The starting design was a 125-residue nanobody with no settled position on its target, the ferredoxin subunit of a bacterial 3-phenylpropionate/cinnamic acid dioxygenase. All structures and outcomes here came from model predictions rather than experiments.

Target sequence: MQLAAKLNDIPNWGKKVVELNGVQVVFVNVKGEIFACENECPHQGSPLNAGIVKDGPTLSCPRHGYKFNLRTGACIDYPEFLLKTYPVKIDGDDVYVELG

Starting nanobody: DVQLVESGGGLVQPGGSLRLSCAASGRSVSSYNMGWFRQAPGKEREFVVAITAVGSTIDAVSLEGRFTISRDNAKNTVYLQINSLRPEDTAVYYCASTKFRLSYGLEDEDNYAYWGQGTLVTVSS

Numbering runs sequentially along each chain, not by an antibody scheme. Every swap was made in the nanobody, on the best design so far, called the parent sequence.

### Round 1: Ile58 to Glu

Following the swap of Ile58 to Glu in CDR2, the nanobody was predicted to bind about as tightly as the parent sequence. A branched hydrocarbon became a negatively charged side chain, but neither version docked reliably, and Ile58 stayed.

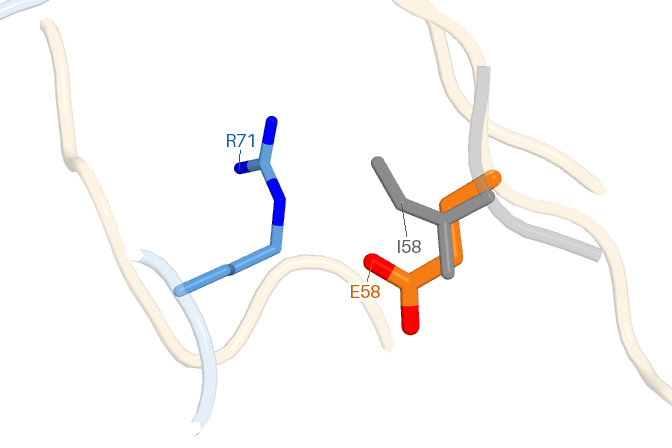
Ile58 to Glu with target Arg71, showing the old side chain in gray, the new one in orange and the target residue in blue. Here and below, any dashes link polar atoms that lie close in one sampled model; the text goes by what most predictions agree on, which may be fewer bonds.

### Round 2: Leu102 to Asp, Ser103 to Met

Changing Leu102 to Asp and Ser103 to Met gave weaker expected binding than the parent sequence. CDR3 traded a hydrophobic residue for a charge, and a small hydroxyl for a long nonpolar chain. With no dependable contacts, neither swap could be singled out, and both were dropped.

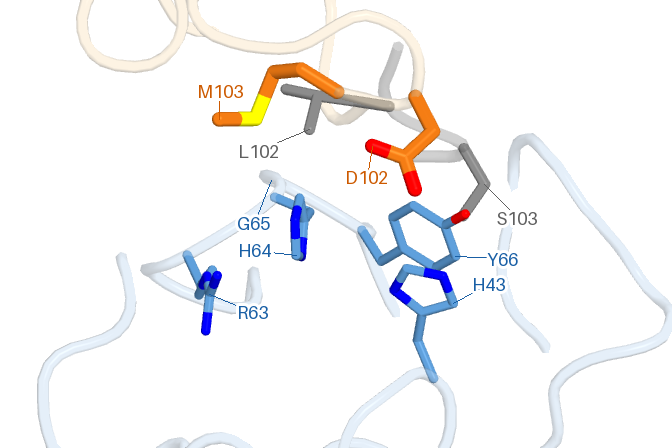
Leu102 to Asp and Ser103 to Met, with the old binder overlaid on the new pose, beside target His43, Arg63, His64 and Tyr66.

### Round 3: Ser103 to Gly, Tyr104 to Asp

With Ser103 changed to Gly and Tyr104 to Asp, the modelled nanobody seemed to bind less strongly than the parent sequence, which stood. A floppier CDR3 missing an aromatic ring may have offered less to pack against, though neither version had a trustworthy placement.

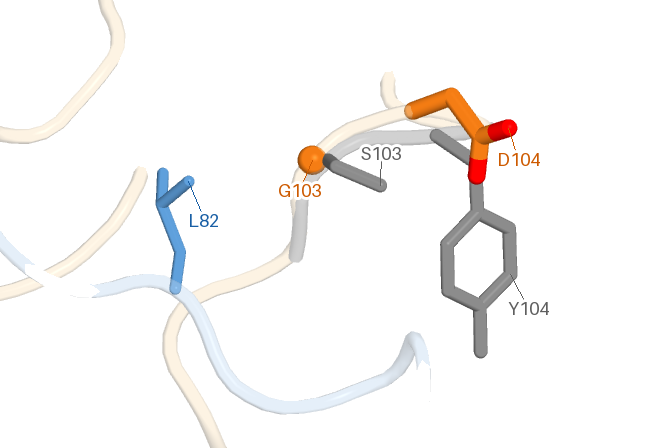
Ser103 to Gly and Tyr104 to Asp, with the old binder overlaid on the new pose, beside target Leu82.

### Round 4: Ser56 to Gly, Ser103 to His

Predicted binding after swapping Ser56 to Gly and Ser103 to His was weaker. CDR2 lost a hydroxyl while CDR3 gained a bulky imidazole ring. The docking remained too uncertain to explain the loss, and neither swap was kept.

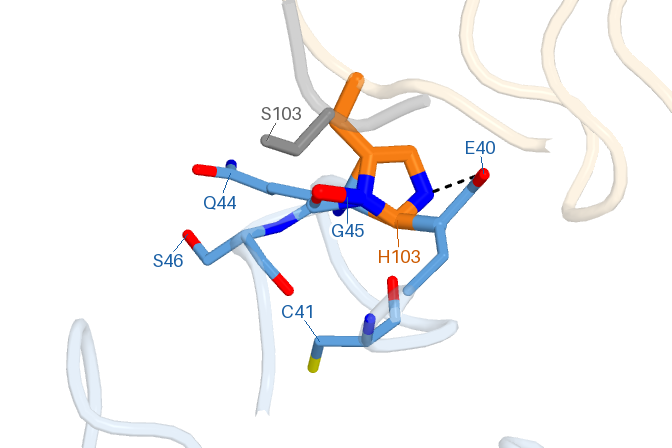
Ser103 to His, with the old binder overlaid on the new pose, beside target Glu40, Cys41, Gln44 and Ser46.

### Round 5: Ser56 to Ala

Judged against the parent sequence, the Ser56 to Ala variant's computed hold was neither firmer nor looser. Alanine is serine without the hydroxyl, so that CDR2 group apparently added little while the nanobody lacked a defined pose. Ser56 stayed.

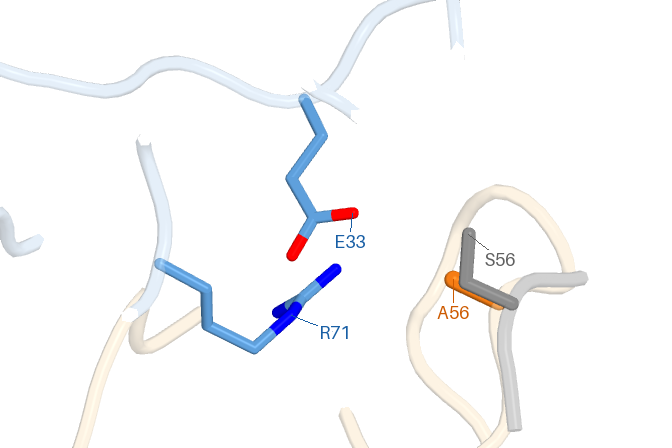
Ser56 to Ala, with target Glu33 and Arg71.

### Round 6: Thr52 to Ser, Ser56 to Gly

Following Thr52 to Ser and Ser56 to Gly, the nanobody was predicted to bind less tightly, and the pair was discarded. Both swaps trimmed CDR2 side chains and could have made the loop more mobile, but there were no reliable contacts to check that against.

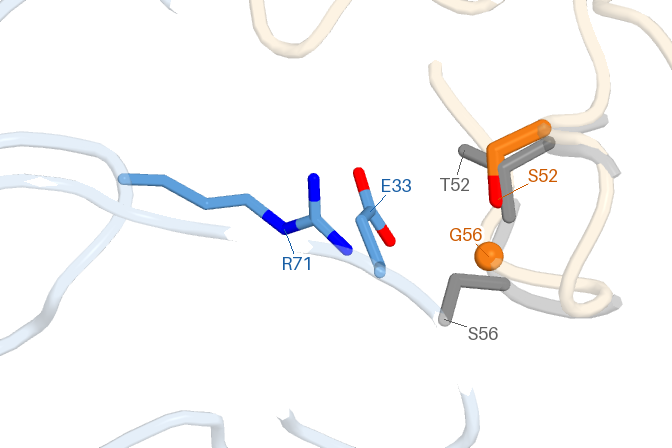
Thr52 to Ser and Ser56 to Gly, with target Glu33 and Arg71.

### Round 7: Leu102 to Phe

The Leu102 to Phe variant was expected to show weaker binding than the parent sequence, so leucine stayed. This CDR3 position remained hydrophobic, which suggested that size or shape mattered too. Neither model was certain enough to show how.

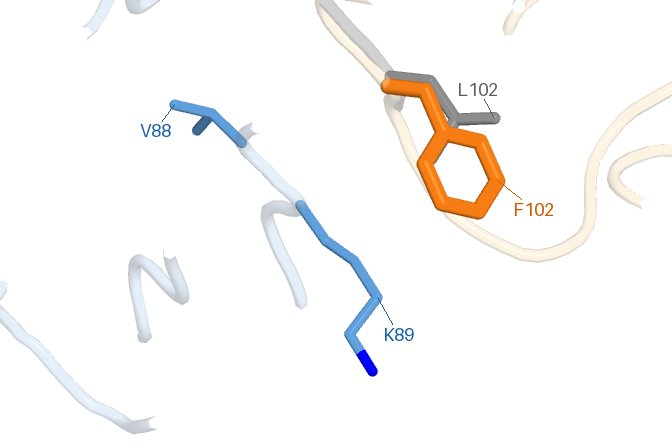
Leu102 to Phe, with target Val88 and Lys89.

### Round 8: Val54 to Ile, Tyr104 to Phe

In the model, the Val54 to Ile and Tyr104 to Phe variant appeared to bind less strongly than the parent sequence. Both swaps were conservative, adding a carbon in CDR2 and removing a hydroxyl in CDR3. The unresolved interface offered no explanation, and both were set aside.

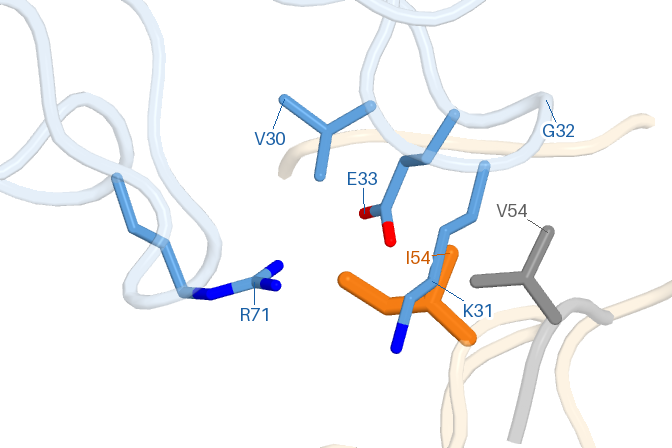
Val54 to Ile, with target Val30, Lys31, Gly32, Glu33 and Arg71.

### Round 9: Phe100 to Met

Computed binding after Phe100 to Met was weaker, and phenylalanine was retained. A flexible thioether may have been a poor substitute for a flat, rigid ring in CDR3, although neither version settled convincingly on the target.

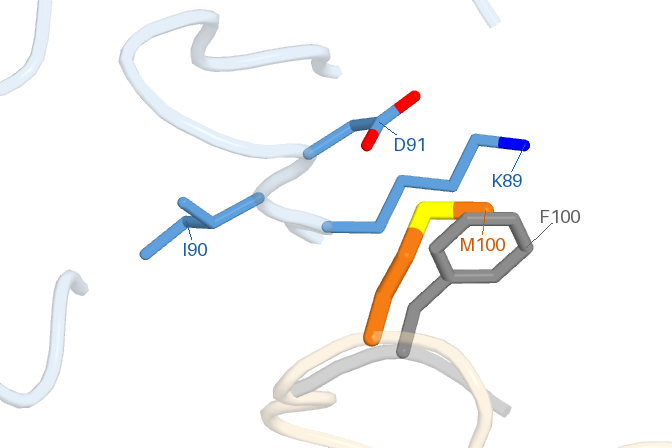
Phe100 to Met, with target Lys89, Ile90 and Asp91.

### Round 10: Ser103 to Gly

Compared with the parent sequence, the Ser103 to Gly variant's predicted hold was looser. This isolated one swap from round 3 and showed that it was unfavorable alone. Extra CDR3 flexibility or the missing hydroxyl could have been responsible, but no firm pose was available to tell. Ser103 stayed.

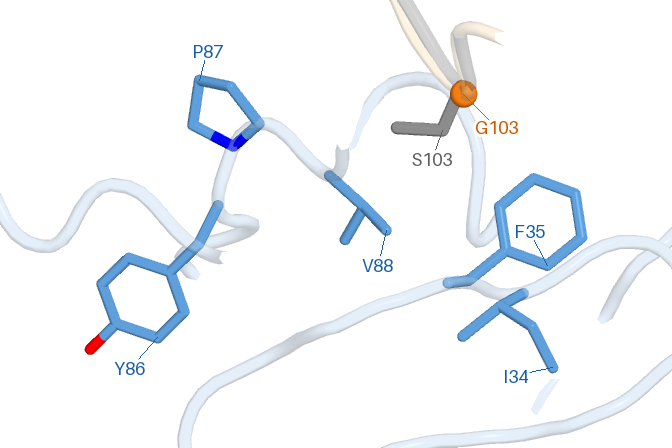
Ser103 to Gly, with target Ile34, Phe35, Tyr86, Pro87 and Val88.

### Round 11: Ile58 to Pro

Following Ile58 to Pro, the nanobody was predicted to bind more tightly, and it became the parent sequence. A well-defined pose emerged for the first time, with Pro58 resting against target Arg71.

Proline restricts the backbone and offers a compact nonpolar ring, which can sit against arginine's long side chain. Since glutamate here had changed little despite its opposite charge to arginine, shape or CDR2 rigidity was a likelier explanation than electrostatics.

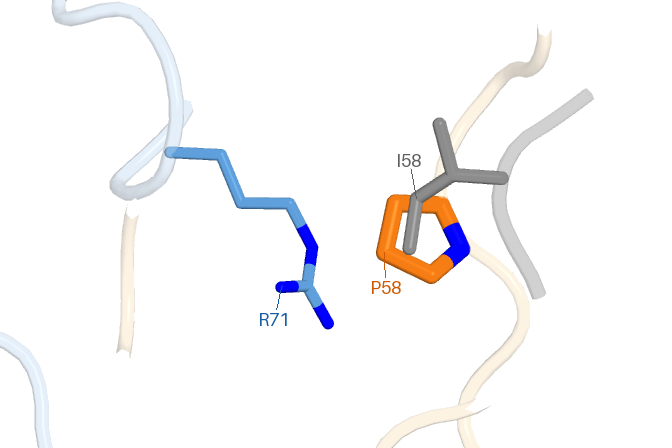
Ile58 to Pro, with target Arg71.

### Round 12: Ser56 to Asn

The Ser56 to Asn variant was expected to bind more weakly than the new parent sequence and was not kept. Ser56 had been hydrogen bonding to target Glu33, and with asparagine the whole placement became uncertain. An amide can also donate to a carboxylate, so the trouble may have been fitting a longer side chain into CDR2 as it then stood.

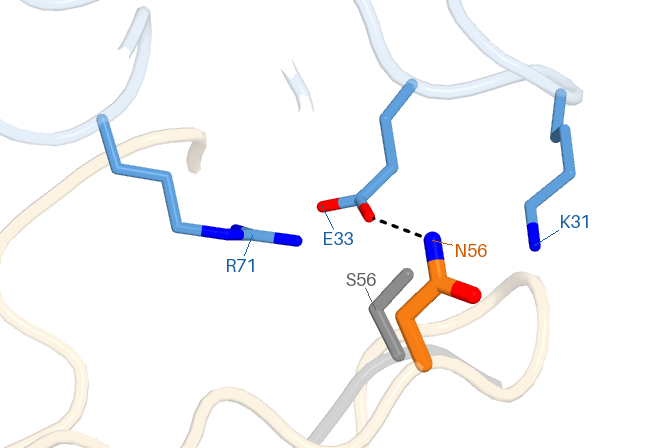
Ser56 to Asn, with target Lys31, Glu33 and Arg71.

### Round 13: Thr52 to Asn, Ser56 to Asn

With Thr52 and Ser56 both swapped to Asn, the modelled nanobody seemed to bind more strongly than the parent sequence, and both were carried forward. Thr52 had only leaned on target Glu33, whereas Asn52 hydrogen bonded to it. Asn56 took over the bond that serine had made to the same glutamate.

A carboxylate can accept several hydrogen bonds, so a pair of amides suited it. Asn56 alone had been unfavorable, which meant that Asn52 turned the result around in this background. Asn52 was not tried beside Ser56, so whether both swaps were needed remained open.

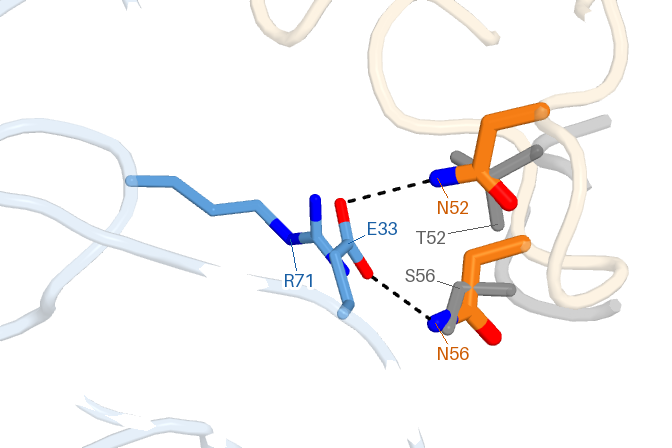
Thr52 to Asn and Ser56 to Asn, with target Glu33 and Arg71.

### Round 14: Arg101 to Pro

Predicted binding after Arg101 to Pro in CDR3 was far weaker, and arginine stayed. Arg101 had hydrogen bonded to the backbone of target Gly32, and had both packed against target Ile90 and shared a main-chain hydrogen bond with it. The proline variant had no reliable pose.

Proline lacks arginine's reach, has no backbone NH to donate and fits poorly into paired strands. Any of these could have undone the contacts here.

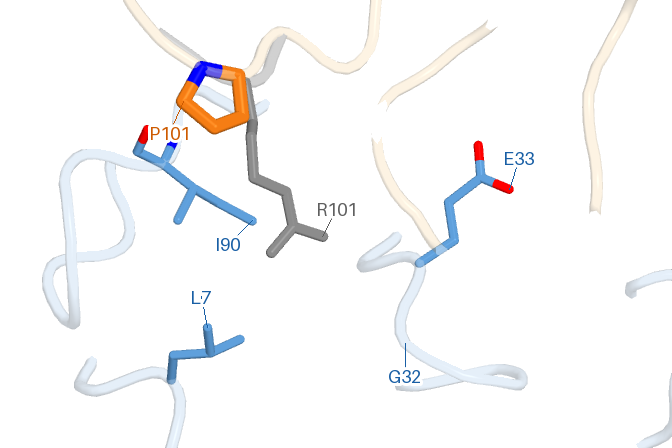
Arg101 to Pro, with the variant overlaid on the earlier pose, beside target Leu7, Gly32, Glu33 and Ile90.

### Round 15: Asn33 to Asp

Judged against the parent sequence, the Asn33 to Asp variant's computed hold was firmer, and the swap was adopted. This CDR1 residue made no lasting contact with the target in either form, so contacts did not explain the gain. The added negative charge might have complemented the site's lysines from a distance, or influenced the nanobody's own loops.

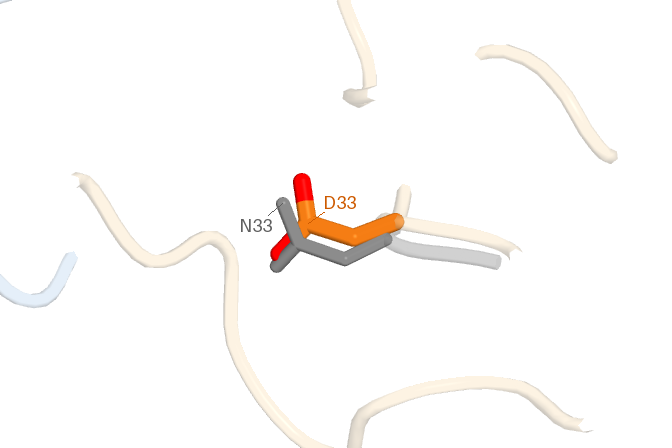
Asn33 to Asp in the nanobody, with no target residue near enough to draw.

### Round 16: Asn52 to Lys, Phe100 to Trp

Following Asn52 to Lys and Phe100 to Trp, the nanobody was predicted to bind far less tightly, and both swaps were rejected. Asn52 had hydrogen bonded to target Glu33, and Phe100 had lain against target Lys89 and Asp91. Afterward, the docking was no longer dependable.

Lysine could in principle pair with the glutamate but may have been too long, and tryptophan may have been too bulky. Because they came together, neither could be assigned the blame.

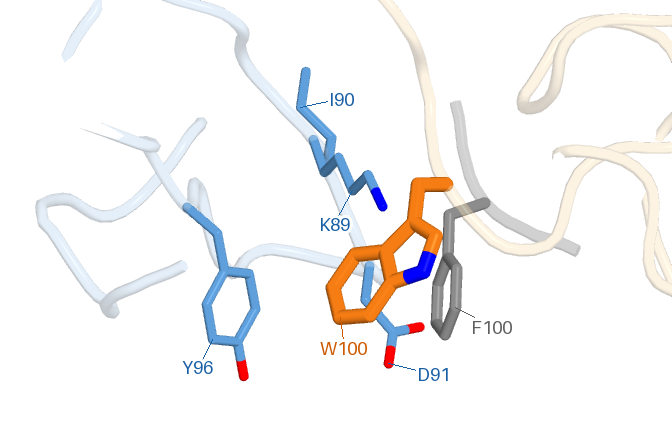
Phe100 to Trp, with target Lys89, Ile90, Asp91 and Tyr96.

### Round 17: Val54 to Ile, Tyr104 to Phe

The Val54 to Ile and Tyr104 to Phe variant was expected to show binding on par with the parent sequence, which stood. Ile54 covered target Gly32 and Glu33 as valine had. Phe104 kept tyrosine's contacts with target Met1 and Pro87 and also reached Val88.

The same pair had been unfavorable in round 8. Perhaps an established interface tolerated small changes better, provided the packing was preserved.

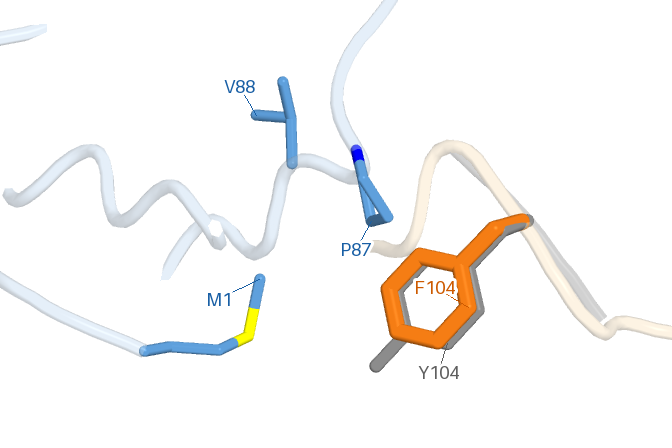
Tyr104 to Phe, with target Met1, Pro87 and Val88.

### Round 18: Phe100 to Gly

In the prediction, the Phe100 to Gly variant appeared to bind far less strongly than the parent sequence, so Phe100 stayed. The ring that had rested on target Lys89 and Asp91 was gone, and so was the well-defined pose. Charged side chains also have carbon stems that a ring can cover, and glycine probably gave up that packing while loosening CDR3.

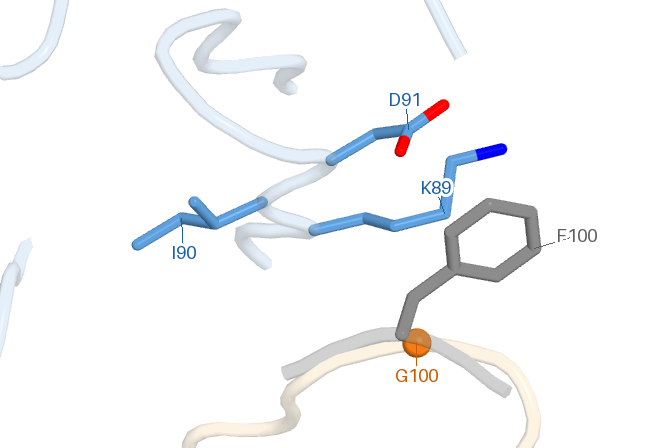
Phe100 to Gly, with the variant overlaid on the earlier pose, beside target Lys89, Ile90 and Asp91.

### Round 19: Tyr32 to Gly, Asp110 to Ser

Modelled binding after Tyr32 to Gly and Asp110 to Ser was stronger, and both were kept. The nanobody lost an aromatic ring in CDR1 and a negative charge in CDR3. Neither position touched the target consistently before or after, so the contacts gave no reason. An indirect effect on loop shape was possible, and the credit could not be divided.

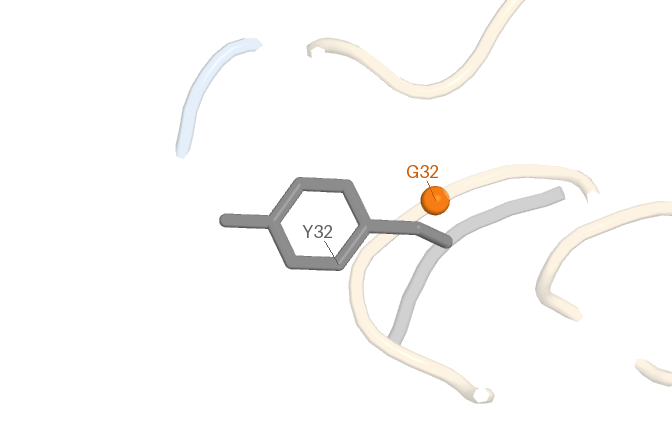
Tyr32 to Gly in the nanobody, with no target residue near enough to draw.

### The final design and what the target favored

The round 19 variant was the best overall, with far better predicted binding than the start and a confidently modelled interface. It carried Tyr32 to Gly, Asn33 to Asp, Thr52 to Asn, Ser56 to Asn, Ile58 to Pro and Asp110 to Ser.

Final nanobody: DVQLVESGGGLVQPGGSLRLSCAASGRSVSSGDMGWFRQAPGKEREFVVAINAVGNTPDAVSLEGRFTISRDNAKNTVYLQINSLRPEDTAVYYCASTKFRLSYGLEDESNYAYWGQGTLVTVSS

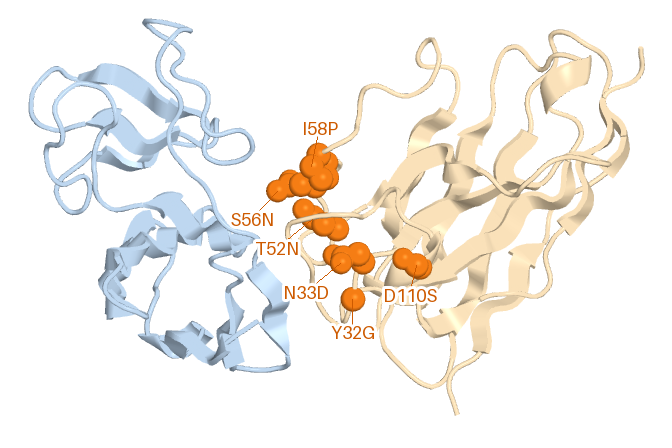
The whole final complex, with the target in pale blue, the nanobody in pale orange and the side chains that differ from the start as orange spheres.

The predictions favored a CDR3 that paired its backbone with the target strand running from Val88 to Asp91. Nanobody Arg101 bonded to target Ile90 and Gly32, and nanobody Ser103 to target Val88. Around those bonds, they favored a phenyl ring at 100 against target Lys89 and Asp91, leucine at 102 against Lys89, and an aromatic ring at 104 against target Met1 and Pro87.

In CDR2, they favored paired asparagines at 52 and 56 for target Glu33, a branched hydrophobic residue at 54 over target Gly32 and Glu33, and proline at 58 against target Arg71. Outside the direct contacts, they preferred nanobody Asp33, and nanobody Gly32 together with Ser110.

The clearest things to avoid, by prediction, were proline at 101, glycine at 100, and lysine at 52 combined with tryptophan at 100. Asn56 without Asn52 was also disfavored, as were Met100, Phe102 and Gly103, though those three were tried only before the pose had settled.